# Mutating a helical minibinder against a Protofrankia protein

The target is an HTH gntR-type domain-containing protein from Protofrankia, or possibly one domain of it.

Target sequence: MEEPGAPASDRRHASHRVADQLEAAIDAGEYPPDRPLPSYRRIANDYGIAINTAQAAVRLLSARGRVHIRANSGAYVCNEPHASAPGEELREIQTDVARLRKQLNDVSTGLAEVERRVDEAMNHLTSEDK

The starting design is a 69-residue minibinder: SSVEEDIALLRKMIARAADMVKDARDSLNEMVANGSSREEIGAEQGRRIAAIKALLAQIEEILSKYDNQ

The predicted pose of the binder on its target:
Amino acid sequence: MEEPGAPASDRRHASHRVADQLEAAIDAGEYPPDRPLPSYRRIANDYGIAINTAQAAVRLLSARGRVHIRANSGAYVCNEPHASAPGEELREIQTDVARLRKQLNDVSTGLAEVERRVDEAMNHLTSEDK
Amino acid sequence: SSVEEDIALLRKMIARAADMVKDARDSLNEMVANGSSREEIGAEQGRRIAAIKALLAQIEEILSKYDNQ
Repeated sequence: MEEPGAPASDRRHASHRVADQLEAAIDAGEYPPDRPLPSYRRIANDYGIAINTAQAAVRLLSARGRVHIRANSGAYVCNEPHASAPGEELREIQTDVARLRKQLNDVSTGLAEVERRVDEAMNHLTSEDK
Repeated sequence: SSVEEDIALLRKMIARAADMVKDARDSLNEMVANGSSREEIGAEQGRRIAAIKALLAQIEEILSKYDNQ
């Protein structure tokens, strides 16, 4: 059971930790291919976490290409734990776009700083002439 | 085109955009170091930033085909 009032960052770290532990269990063969993972409630009980955190952990496994979530049927271990799924590749691409937009903003900020420094120097010269 | 074909295209476009961002930063630093005028710096960097924004918009349009949220 998750403690009341836990910050969102603590739940994120817990979901990543549990996702890592579940992935290790998959690698160890504890969940054969084509069999469903335990329910979110069972995972939450087994790992001492909130049900929403268990759901987030399973979503992380899906994003990593380790499980496939089926509507109405639960999550199933993927047969080939190797290459990124197309969904994971698209999310990696979205992350790269966000990084490039940040880098572009840094260039824009540098340009604005150059312009500001030139404007300050010109104002200084004008003020001193009086 | 298939999702795999779009991913391959997106990877190429991202690599090009990354090169353009690097070139824009290098150009800004070089123009400042060379003493280029404010007007010259603004015009050149404005052109580079607009081109990068246009390429990123094209990338985002292709990605929107796969947006489930």

All structures and binding effects described here are computed, and none has been measured.

Two binder helices lie along a helical stretch of the target, from P86 to D119. Binder helix 1 offers I7, L10, I14, V21, L28 and V32, while helix 2 runs back with I49, I52, L56 and L63. They cover a hydrophobic stripe that includes target I93, L100, L104 and L111, flanked by salt bridges from binder R11, R38 and E60.

Each variant is compared with its parent sequence, initially the starting design. Only a predicted improvement replaces the parent.

## 1. I7K, R11I and A24K

In the model, I7K with R11I and A24K seems to hurt binding badly. In the parent, binder I7 nestles against target L90 and I93, R11 pairs with target E89, E92 and D96, and A24 grazes target V107. The variant has no reliable pose, but charging a hydrophobic contact and removing salt bridges are both plausible costs.

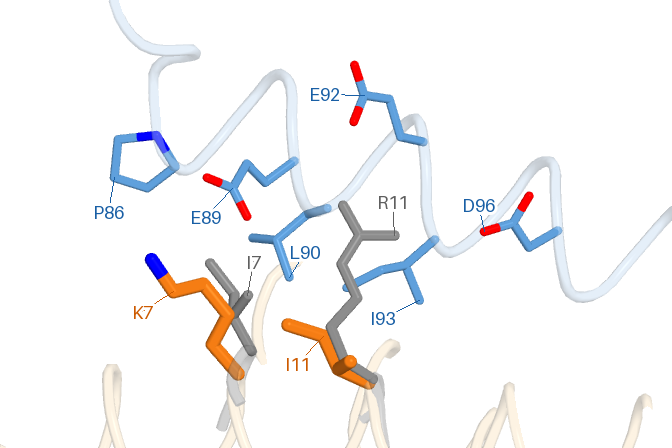
I7K and R11I near target E89, L90, E92, I93 and D96, with old side chains gray, new ones orange and target residues blue. In every panel, a dashed line is a polar contact in that particular model; some don't hold up in repeat predictions, and the text doesn't count them.

## 2. E60K and Y66D

The binder takes E60K and Y66D, with no net effect on predicted binding. The pose changes, however. Binder residue 60 leaves target V97 and R101 for V114, and residue 66 loses target L90. The tie therefore says little about what the original pose tolerates, and the parent stays.

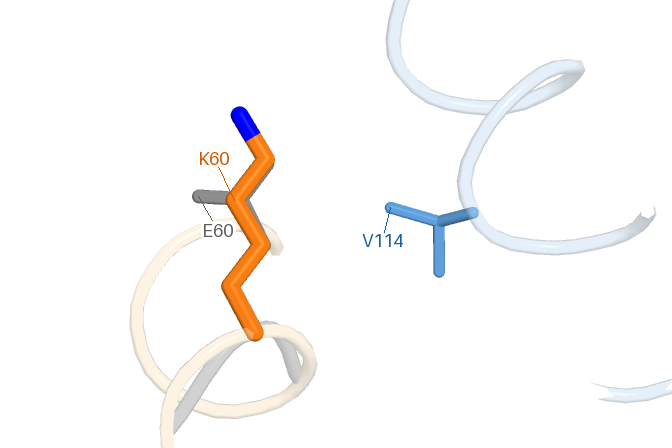
E60K beside target V114, with the old binder laid onto the new pose.

## 3. R25K and E60R

For the R25K and E60R variant, predicted binding deteriorates. Binder K25 rests more fully on target V107 than the arginine does, but R60 puts a positive charge beside target R101. Trading a salt bridge for repulsion is the likelier cause, though neither mutation is tested alone.

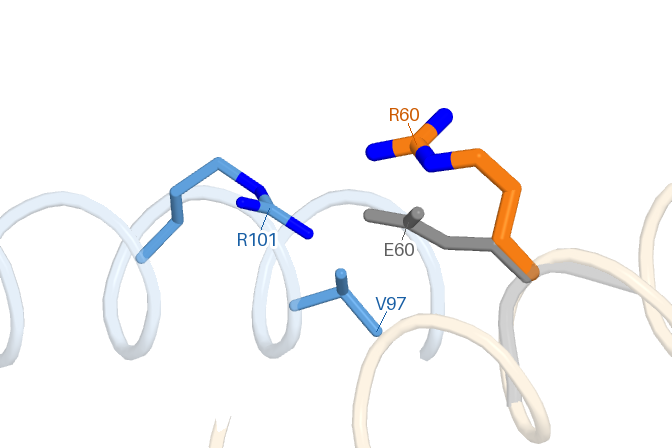
E60R with target V97 and R101.

## 4. V3S, I49V and E60M

Together, V3S, I49V and E60M appear to weaken modelled binding greatly. In the parent, binder V3 touches target P86, I49 spans target L104, V107 and S108, and E60 pairs with target R101. No dependable arrangement emerges, perhaps because hydrophobic surface and a charge pair are removed at once.

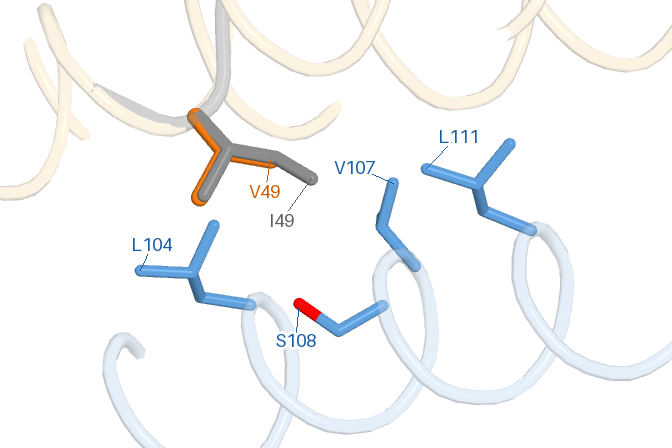
I49V among target L104, V107, S108 and L111.

## 5. I41V and I52M

Introducing I41V and I52M brings severe predicted impairment. The parent's I41 only brushes target L111 and V114, while its I52 leans on target L104. Both mutations keep hydrophobic character, yet the variant cannot be placed with confidence. The contacts do not explain so large a loss.

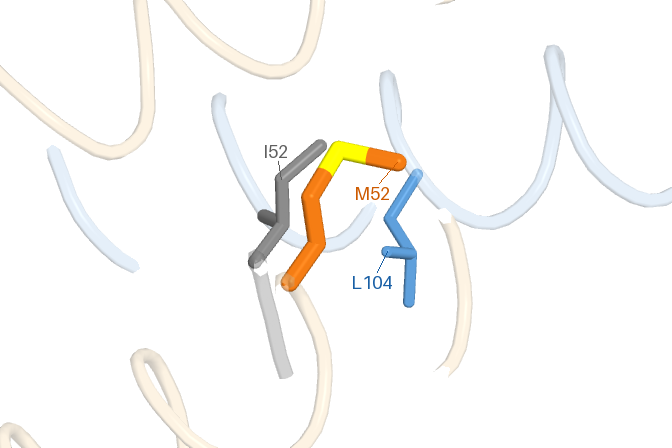
I52M next to target L104.

## 6. I7K, V32W and I52V

With I7K, V32W and I52V, binding is expected to deteriorate sharply, and the pose is uncertain. Lysine again replaces the binder isoleucine facing target L90 and I93, tryptophan adds bulk where binder V32 meets target V114, and valine shortens the side chain facing target L104. Both I7K variants fare badly, which casts suspicion on that mutation without isolating it.

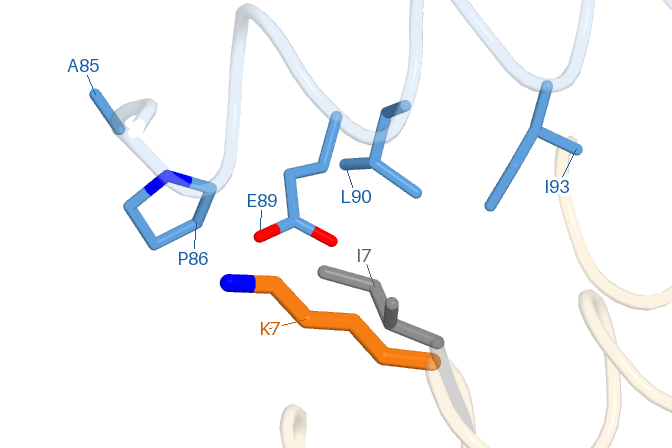
I7K near target P86, E89, L90 and I93.

## 7. E4K and L56E

E4K with L56E looks very damaging to predicted binding. The parent's E4 hardly reaches target P86, whereas its L56 lies against target L100 and R101 in mid-interface. The variant yields no trustworthy pose. A reasonable inference is that burying glutamate here is costly, since a charged group must shed water to enter an interface.

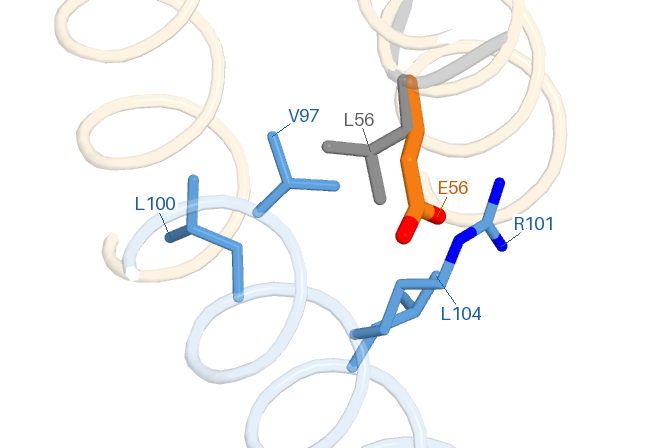
L56E with target V97, L100, R101 and L104.

## 8. I14V and R38K

The binder receives I14V and R38K, and predicted binding strengthens. Binder V14 keeps its contact with target D96 but loses target I93, as does binder I7. Like the arginine before it, K38 lies along target E115 and V118 and pairs with target D119. These contacts offer no clear reason for the gain. Both mutations enter the parent sequence.

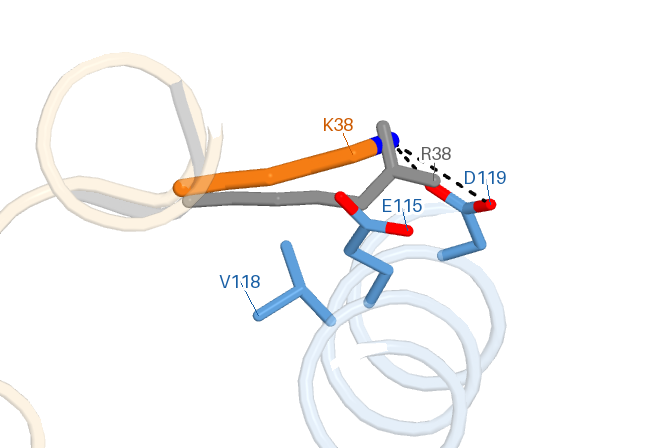
R38K beside target E115, V118 and D119.

## 9. I52V and K53D

For the I52V and K53D variant, computed binding improves. Binder V52 still meets target L104, while residue 53 exchanges that contact for a salt bridge to target R101. Extra negative charge near this arginine plausibly helps, although the valine may contribute. Both mutations are carried forward.

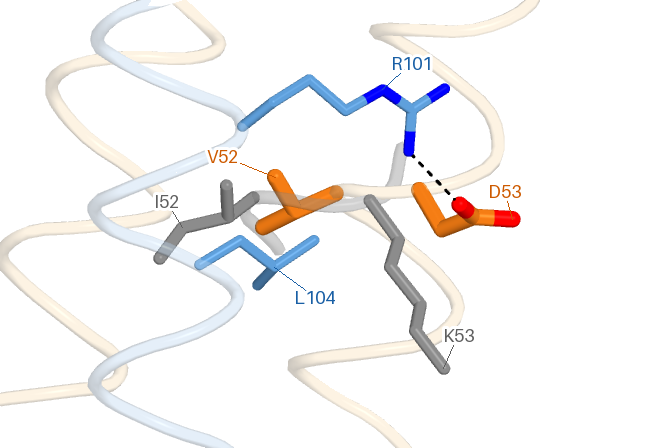
K53D and I52V with target R101 and L104.

## 10. L10E and D23T

L10E with D23T seems to hurt modelled binding. Binder residue 10 still touches target I93, and residue 23 has no lasting target contact in either form. The loss probably comes from setting a carboxylate against a hydrophobic side chain: a contact can persist while its chemistry worsens.

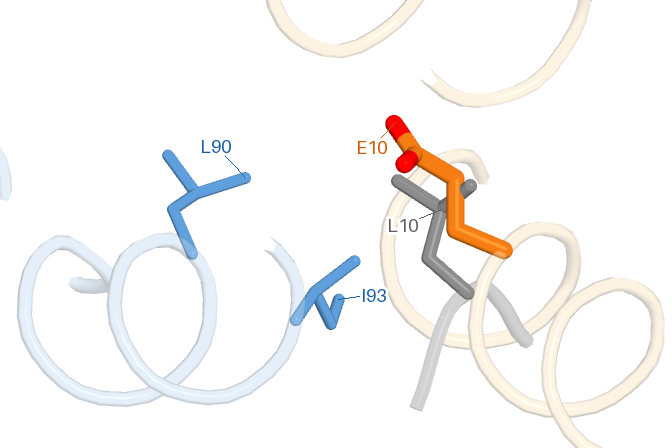
L10E near target L90 and I93.

## 11. L28K and K38R

Making L28K and the reversion K38R impairs predicted binding. The parent's L28 sits against target G110 and L111, but K28 merely skims them, and binder V32 loses target V114. Binder R38 retains the salt bridge to target D119. Looser packing may be responsible, though the reversion could also undo some of the earlier gain.

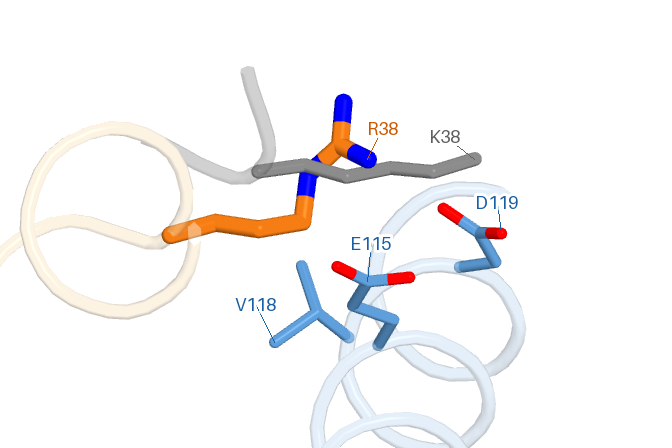
K38R with target E115, V118 and D119.

## 12. I7V and A18L

For I7V with A18L, predicted binding falls steeply, and no convincing pose remains. In the parent, binder I7 covers target P86, E89 and L90, and A18 fits against target L100. Valine may leave a gap, or leucine may crowd a space suited to alanine. This variant cannot separate the two.

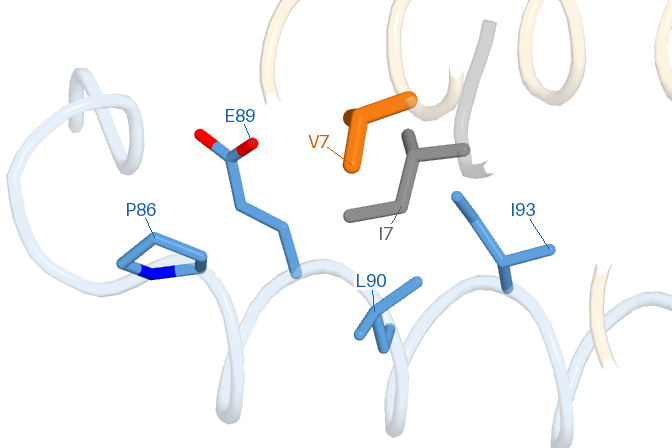
I7V beside target P86, E89, L90 and I93.

## 13. D19N, L56V and L63F

D19N, L56V and L63F appear to hurt computed binding severely. The parent's D19 makes no stable target contact, but its L56 meets target L100 and R101, and its L63 meets target I93 and Q94. The variant's placement is unresolved. Shorter valine and bulkier phenylalanine are both hydrophobic, so shape may matter at one or both sites.

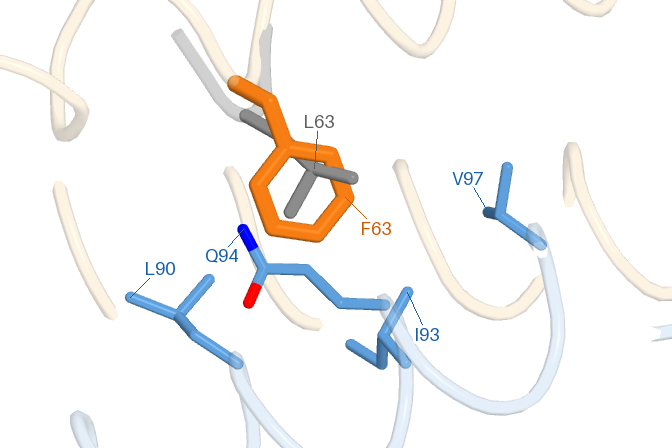
L63F among target L90, I93, Q94 and V97.

## 14. V14T, D53Q and E60D

The binder acquires V14T, D53Q and E60D, and little changes in predicted binding. Binder T14 only grazes target D96 and its neighbors. Q53 gives up the salt bridge to target R101, while D60 preserves its own. An acid at binder position 60 may thus be enough for that arginine. The parent sequence is kept.

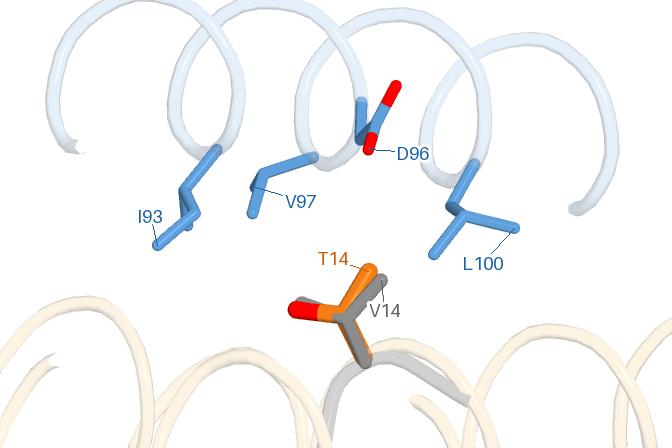
V14T near target I93, D96, V97 and L100.

## 15. D23Y and E60I

With D23Y and E60I, binding is predicted to deteriorate greatly. Binder residue 23 still has no consistent target partner. I60 keeps the contact with target V97 but cannot pair with target R101, and binder D53 loses its bridge too. The contrast with variant 14 suggests that, in this pose, leaving the arginine without an acidic partner is costly.

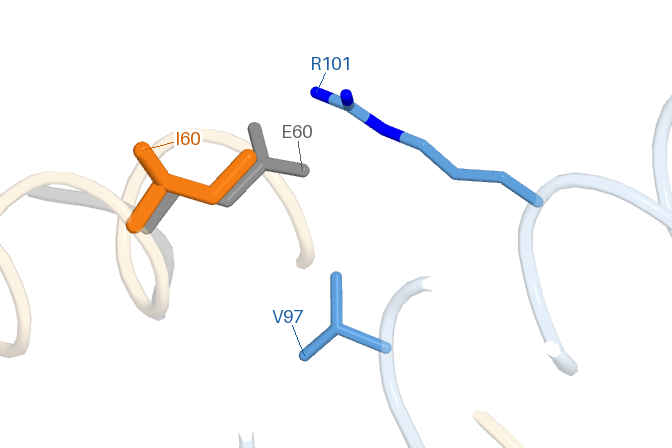
E60I with target V97 and R101.

## 16. V21I, A43D and Q45V

V21I, A43D and Q45V seem to help modelled binding. The larger binder I21 reaches target L100 and L104 as well as Q103. V45 gives target L111 a nonpolar partner, and D43 makes no regular target contact. Elsewhere, binder R25 gains target V107 and binder L28 gains target V114, while binder V14 loses target D96. Fuller coverage of the hydrophobic stripe is a likely explanation. All three mutations join the parent sequence.

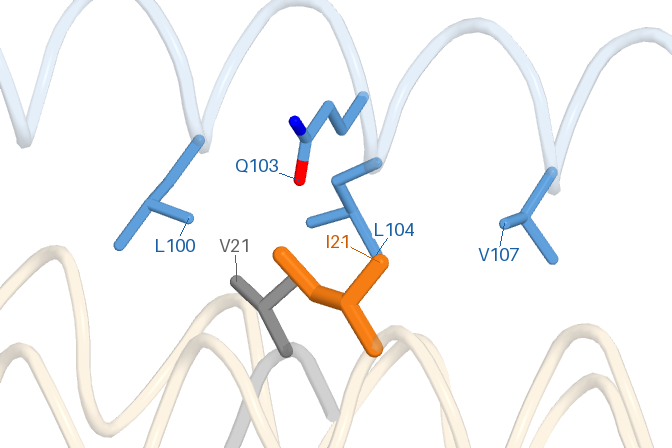
V21I among target L100, Q103, L104 and V107.

## 17. R11E and G42L

Applying R11E and G42L leads to a large predicted impairment. Binder E11 still touches target I93, but forfeits the bridges to target E89, E92 and D96 and places like charge near E89. Binder L42 presses on target L111 and E115, while binder L28 loses target V114. Charge reversal is the likeliest cause, although the added leucine could also disturb nearby packing.

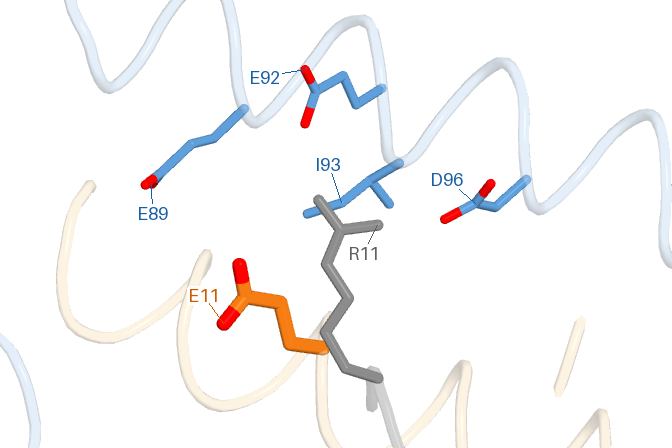
R11E with target E89, E92, I93 and D96.

## The resulting design

The best design is variant 16, which carries I14V, V21I, R38K, A43D, Q45V, I52V and K53D. It is predicted to bind far better than the starting design, with a confidently modelled interface.

Final sequence: SSVEEDIALLRKMVARAADMIKDARDSLNEMVANGSSKEEIGDEVGRRIAAVDALLAQIEEILSKYDNQ

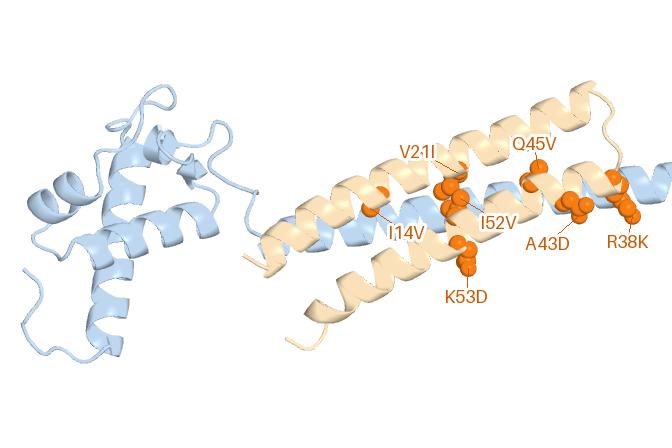
The final complex, with the target pale blue, the binder pale orange and side chains that differ from the start as orange spheres.

## What this target wants from a binder

The predictions favor well-fitted hydrophobic side chains along the target's stripe. Binder I7, L10 and L63 cover the region around target L90 and I93. Binder I21, I49, V52 and L56 surround target L100 and L104, and binder L28, V32 and V45 cover target L111 and V114.

They also favor complementary charges alongside: arginine at binder position 11 for target E89, E92 and D96, an acid at 60 and perhaps 53 for target R101, and a basic residue at 38, here lysine, for target D119.

Because mutations always come in groups, advice on single positions is an inference. The predictions argue against charges at binder positions 7, 10, 28 and 56, against losing the positive charge at 11, and against leaving target R101 unpaired in this pose. Even hydrophobic substitutions call for care, since size or shape changes at binder positions 7, 18, 41, 52, 56 and 63 appear in variants with large predicted losses.